The target is a DUF1829 domain-containing protein from Methanomicrobia.

Target sequence: MKFTGKSGYDHLFDFVIPKSKKRPERILQAINRPSRDEAGATAFAWIDTREVRAADSRAYALLNDSEKPVSPSVMDALNSYEVYPILWSKRQEMVEELVV

Starting minibinder sequence: SSLVEEVFRNAVRRLPKTSMDPEIFLAVLLIALEIVVREEIEDVKEEGGPSAEEEIRYLEAVYRRIYDLIKNNPEDLLDLVANQ

Folding the sequences together gives this model.
């Protein structure tokens, strides 16, 4: 799903769960090798697209922790911009969080 | 076309452009599709009407077919993507 941000850059999100009668649009970005740079890029894409996304949309970052743990600084960066991190190892819990 | 079909189709078009491991991408896609079909069925149930049960069966059949393709025949899916 492509959104043109306020900066004029196009941002691509991996998955968009459409708005339903009970739940807002949810944008899901998977990060295969979580790093501070990747977290920053995801947060920027989220911030930059605010005006073109649904006002109640929510962002989630699915972080691949299958090879190594995700650092607290990556988690903190994402949380600071309301991009909700979900660890791949805990992805079963993601279904419950996204359905709420 | 249902929303579950649209989400699947859009994700298939993005698969060759993602840097994500294809197996991880498809696993995440399946999680997203489960959510979409569940919510689409909820919406049909709330709307109701004479075709609601038929629509629900259709949505369940579409999801099951997509699930089988992703889980049991991933090579067929990857071949389909490579030919687009």
């Amino acid at each position: 799903m492509k959104f043109t941000g306020k900066s004029g850059y196009d941002h691509l999100f991996d998955f968009v769960i459409p708005k339903s009668k009970k739940r807002p649009e949810r944008i899901l970005q998977a990060i295969n090798r979580p790093s501070r740079d990747e977290a920053g890029a995801t947060a920027f894409a989220w911030i930059d697209t605010r005006e073109v996304r649904a006002a109640d949309s929510r962002a989630y970052a699915l972080l691949n922790d299958s090879e190594k743990p995700v650092s607290p600084s990556v988690m903190d960066a994402l949380n600071s911009y309301e991009v909700y991190p979900i660890l791949w190892s805990k992805r079963q819990e993601m279904v419950e969080e996204l359905v709420v | 076309s249902s929303l579950v079909e649209e989400v699947f189709r859009n994700a298939v078009r993005r698969l060759p452009k993602t840097s994500m491991d294809p197996e991880i991408f498809l696993a995440v896609l399946l999680i997203a599709l489960e959510i979409v079909v569940r919510e689409e069925i909820e919406d049909v149930k709330e709307e109701g009407g004479p075709s609601a049960e038929e629509e629900i069966r259709y949505l369940e059949a579409v999801y099951r077919r997509i699930y089988d393709l992703i889980k049991n025949n991933p090579e067929d899916l990857l071949d389909l993507v490579a030919n687009q």

All structures and effects described here are predictions from a structural model, unverified by experiment.

Together, the binder mutations R14F and F25E leave the predicted hold on the target far looser than that of the parent sequence, the best design so far. Originally R14 rests against target L12, and F25 against target F15. The mutant has no reliable pose. Placing a charge beside an aromatic ring may be costly, but the two effects cannot be separated.

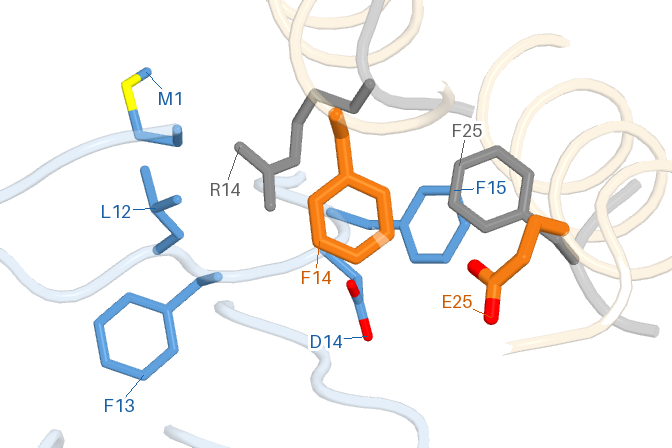
R14F and F25E overlaid on the parent pose near target L12 and F15, with old side chains gray, new ones orange and target residues blue. Here and below, any dashes link polar atoms that lie close in one sampled model; the text follows the consensus of the predictions, so the two can differ.

Following D43F, predicted binding is greatly reduced. The aspartate, in the binder's second helix, lies against target K21, and with phenylalanine no dependable complex emerges. An acid probably suits this lysine-rich loop better than a ring does.

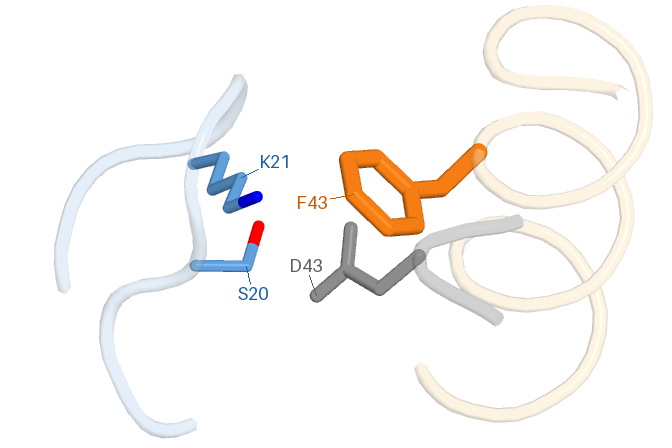
D43F beside target S20 and K21.

With D21I and D43G, the modelled interaction is severely undermined. In the parent sequence, loop residue D21 only grazes target N32, while D43 meets target K21. The mutant's placement is uncertain. Glycine removes the acid and may destabilize the helix, although D21I could also contribute.

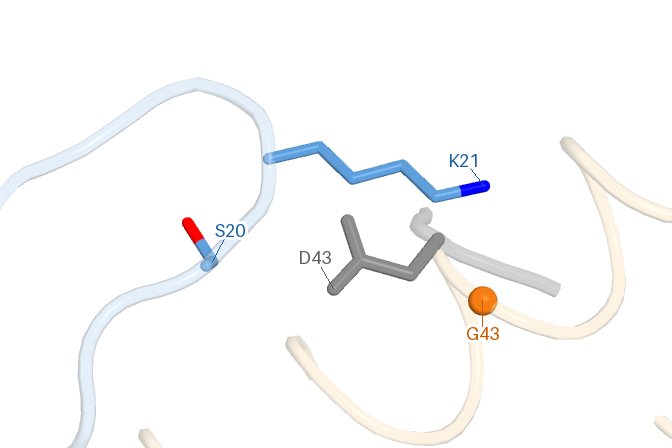
D43G overlaid on the parent pose beside target S20 and K21.

In this model, A11I appears to make the binder much worse at binding. A11, in the first helix, just reaches target F15, and the mutant finds no convincing pose. A side chain that branches so near the backbone may fit poorly here.

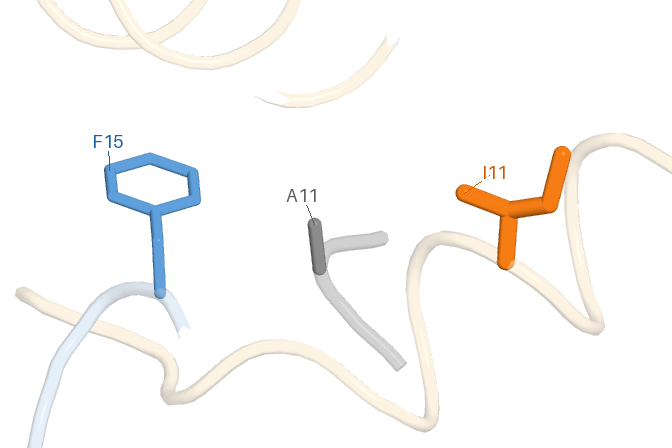
A11I overlaid on the parent pose beside target F15.

A11S is predicted to strengthen binding. Serine packs against target F15 more fully than alanine and forms a hydrogen bond to the backbone of target D14, which binder F25 now also touches. A small hydroxyl seems well matched to this exposed strand backbone. The mutant becomes the parent sequence.

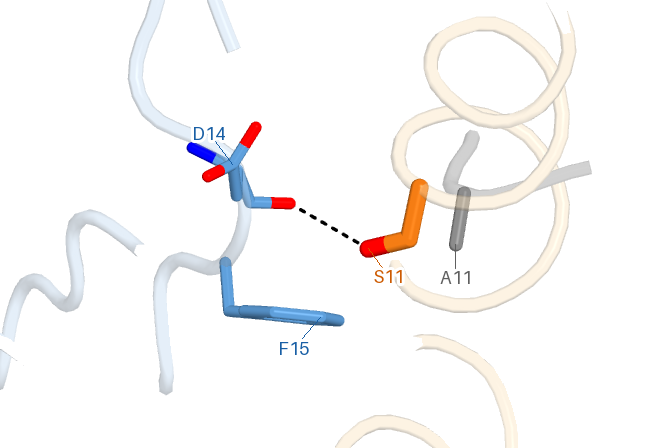
A11S beside target D14 and F15.

For S11L with A27W, the computed verdict is a loss. Leucine keeps the contact with target F15 but cannot make serine's hydrogen bond. In the second helix, tryptophan retains alanine's contact with target W88 and adds target R91. The pose shifts: binder V7 leaves target P18, and binder R14 trades its salt bridge with target D14 for a backbone hydrogen bond. Either larger side chain could be responsible.

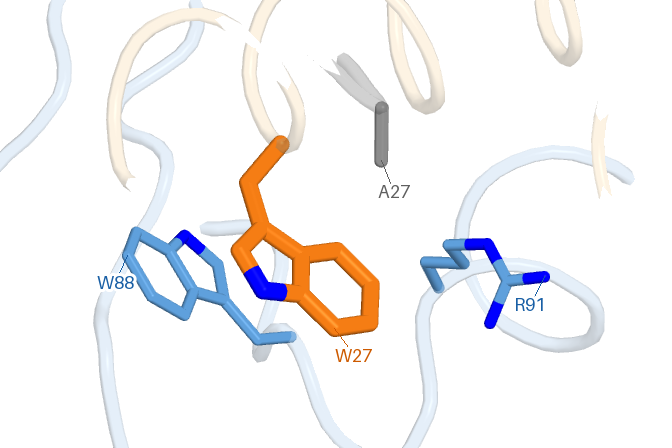
A27W beside target W88 and R91.

L29I and I31Y together loosen the predicted hold. Position 29 stays against target F15. Tyrosine extends beyond isoleucine's partner, target V95, to target L28, L62 and R91, hydrogen bonding to the R91 backbone. Binder R38 gains a salt bridge to target E96, but binder V7, I24 and A32 lose target P18, W88 and I17, respectively. The local gains may come at the expense of the overall fit.

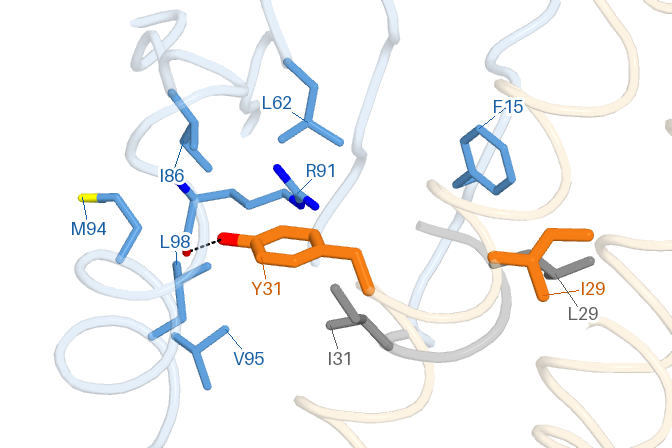
I31Y and L29I near target F15, L62, R91 and V95.

After R38F and D43G, modelled binding falls sharply. R38 only brushes target V99, whereas D43 now packs against target K21 and hydrogen bonds to its backbone. The mutant cannot be placed with confidence. Both mutants containing D43G fare badly, which casts suspicion on glycine without isolating it.

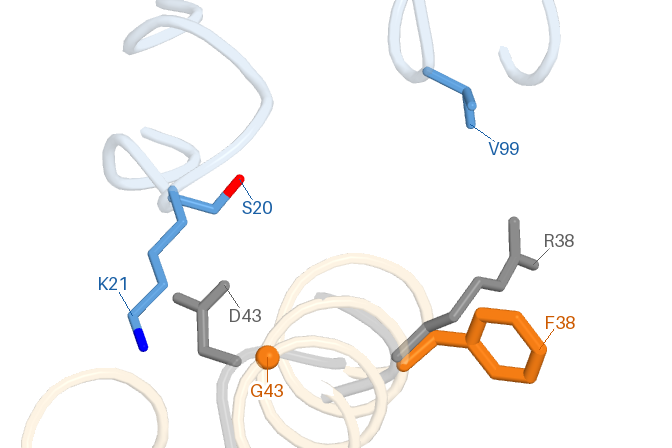
R38F and D43G overlaid on the parent pose near target S20, K21 and V99.

With S19L and A32S, the predicted interaction is badly weakened. In the parent sequence, loop residue S19 makes a backbone hydrogen bond to target N32, and A32 sits against target I17. No reliable pose remains. Serine may be too polar beside I17, or leucine may disturb the loop.

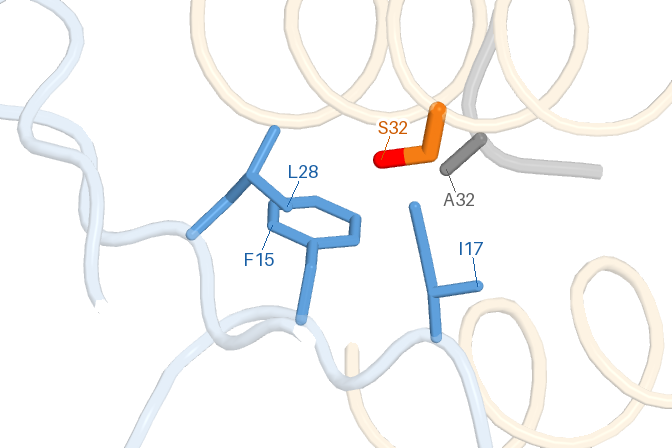
A32S near target F15, I17 and L28.

E6R with A32V appears to make the binder far better at binding in the model. Position 6 has no lasting target contact with either side chain. Valine keeps alanine's contact with target I17 and also reaches target F15, while binder D21 gains a backbone hydrogen bond to target N32. Fuller hydrophobic packing is a plausible explanation, though an indirect effect of E6R cannot be excluded. Both mutations enter the parent sequence.

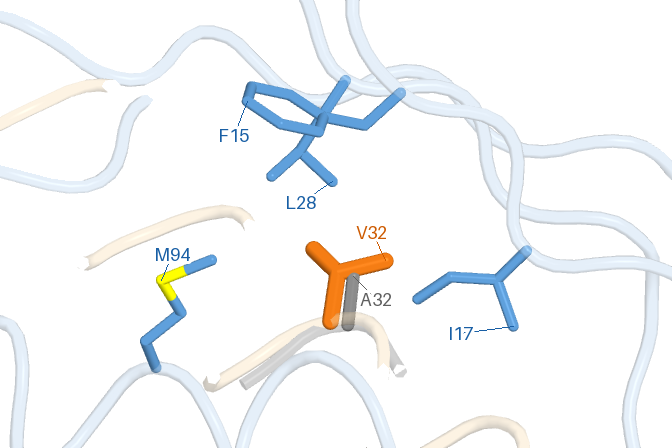
A32V near target F15, I17, L28 and M94.

V28I with D43E is predicted to leave binding about the same. Isoleucine meets target F15, L62 and W88, just as valine does. Glutamate preserves aspartate's contacts with target K21 and adds target S20, while binder V36 loses target P18. Conserving the chemistry at both sites apparently suffices, and the parent sequence stands.

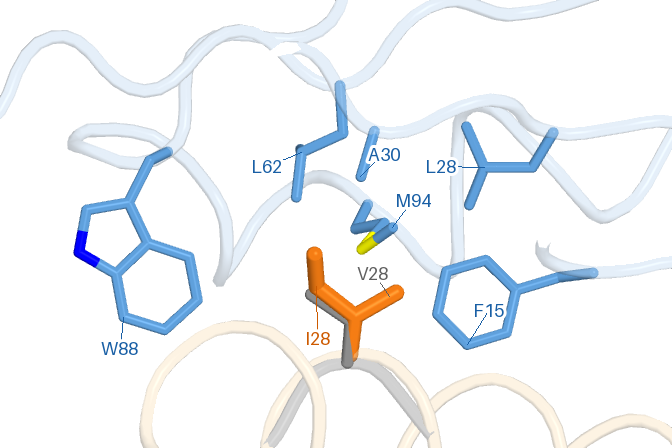
V28I among target F15, L62 and W88.

The computed verdict on V36L is a large loss. Valine, in the second helix, touches target I17 and P18, but leucine touches only I17. Although binder D43 gains a salt bridge to target K22, the distant hydrogen bonds from binder S11 to target D14 and from binder S19 to target N32 disappear. The longer side chain may disturb how the whole binder sits.

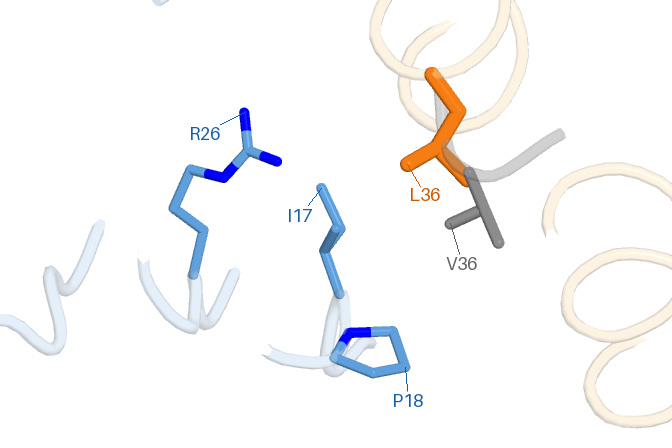
V36L near target I17, P18 and R26.

D21N and E39D leave the predicted hold far looser. Position 21 loses its backbone hydrogen bond to target N32. E39 forms salt bridges with both target R23 and R26, whereas aspartate keeps only R26 and touches target S20. Binder S11 also loses target D14 and F15. Glutamate's reach probably matters, although D21N may share the cost.

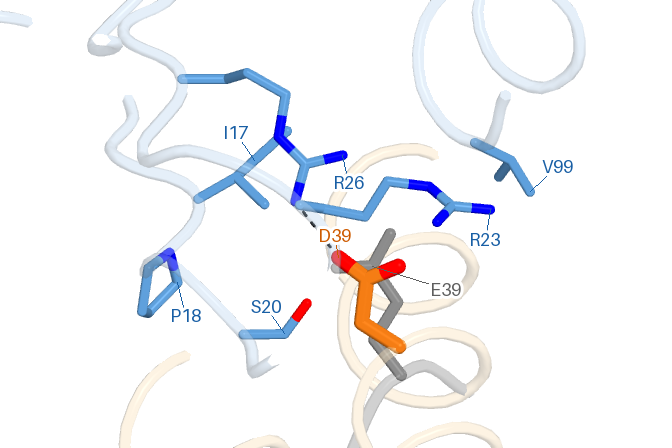
E39D near target S20, R23 and R26.

Following L3N and S19D, predicted binding is enhanced. Position 3, in the first helix, still rests on target P18, and position 19 keeps its backbone hydrogen bond to target N32, while binder D21 loses its own. These contacts do not explain the improvement. Both mutations join the parent sequence.

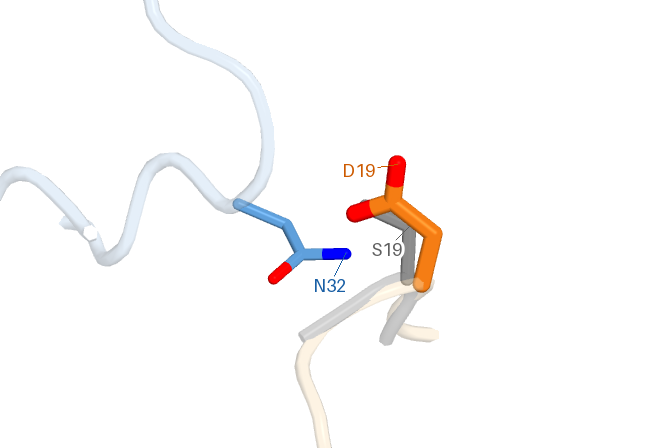
S19D beside target N32.

With F25N and I31D, the modelled interaction is strongly undermined. F25 lies against target D14 and F15, but asparagine only skims target F15 and A30. Aspartate keeps isoleucine's contact with target M94 and adds target V95, placing a charge among nonpolar groups. Binder S11 loses its hydrogen bond, and binder I35 loses V95. Either polar substitution could plausibly weaken the hydrophobic core of the interface.

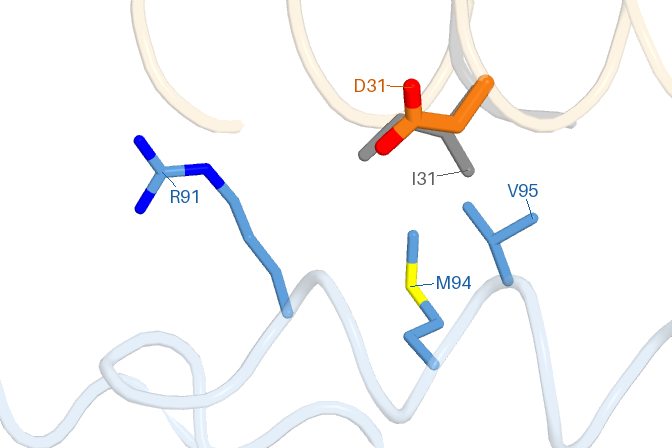
I31D near target R91, M94 and V95.

In this model, M20Y appears to make the binder worse at binding. The loop methionine touches target A30, I31, N32 and N64, and tyrosine keeps all but N64. A flexible chain may follow this surface better than a rigid ring.

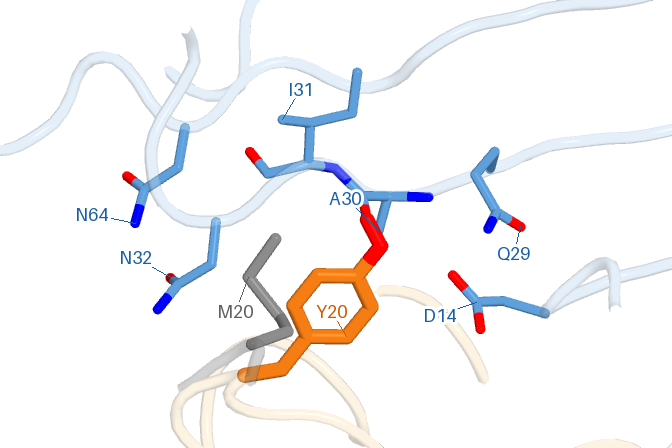
M20Y near target A30, I31, N32 and N64.

The best design overall carries L3N, E6R, A11S, S19D and A32V. It has a confidently modelled interface and is predicted to bind far better than the starting design.

Final sequence: SSNVERVFRNSVRRLPKTDMDPEIFLAVLLIVLEIVVREEIEDVKEEGGPSAEEEIRYLEAVYRRIYDLIKNNPEDLLDLVANQ

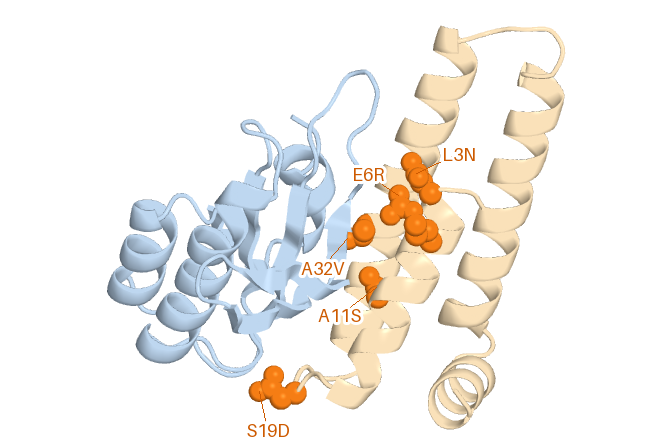
The final complex, with the target pale blue, the binder pale orange and side chains that differ from the start as orange spheres.

The predictions favor a closely fitted hydrophobic face on the binder's second helix. Binder F25, V28, L29 and V32 gather around target F15, and binder V32, I35 and V36 cover target I17. Binder I24, A27, V28, I31 and I35 continue this face onto target W88 and the helix bearing M94, V95 and L98. Valine is favored at binder position 36 and probably at 32, while 28 appears to accept isoleucine.

Around this face, the model prefers serine at binder position 11 for the backbone of target D14, and methionine at 20 beside a residue 19 that makes a backbone hydrogen bond to target N32. Acids at binder positions 39, 42, 43 and 47 complement target K21, K22, R23 and R26, with the longer glutamate apparently preferable at 39.

The single mutations argue against isoleucine at binder position 11, tyrosine at 20, leucine at 36 and phenylalanine at 43. Less directly, the double mutants discourage polar residues at 25, 31 and 32, glycine at 43, and large rings at 27 and 31, whose added contacts come with losses elsewhere.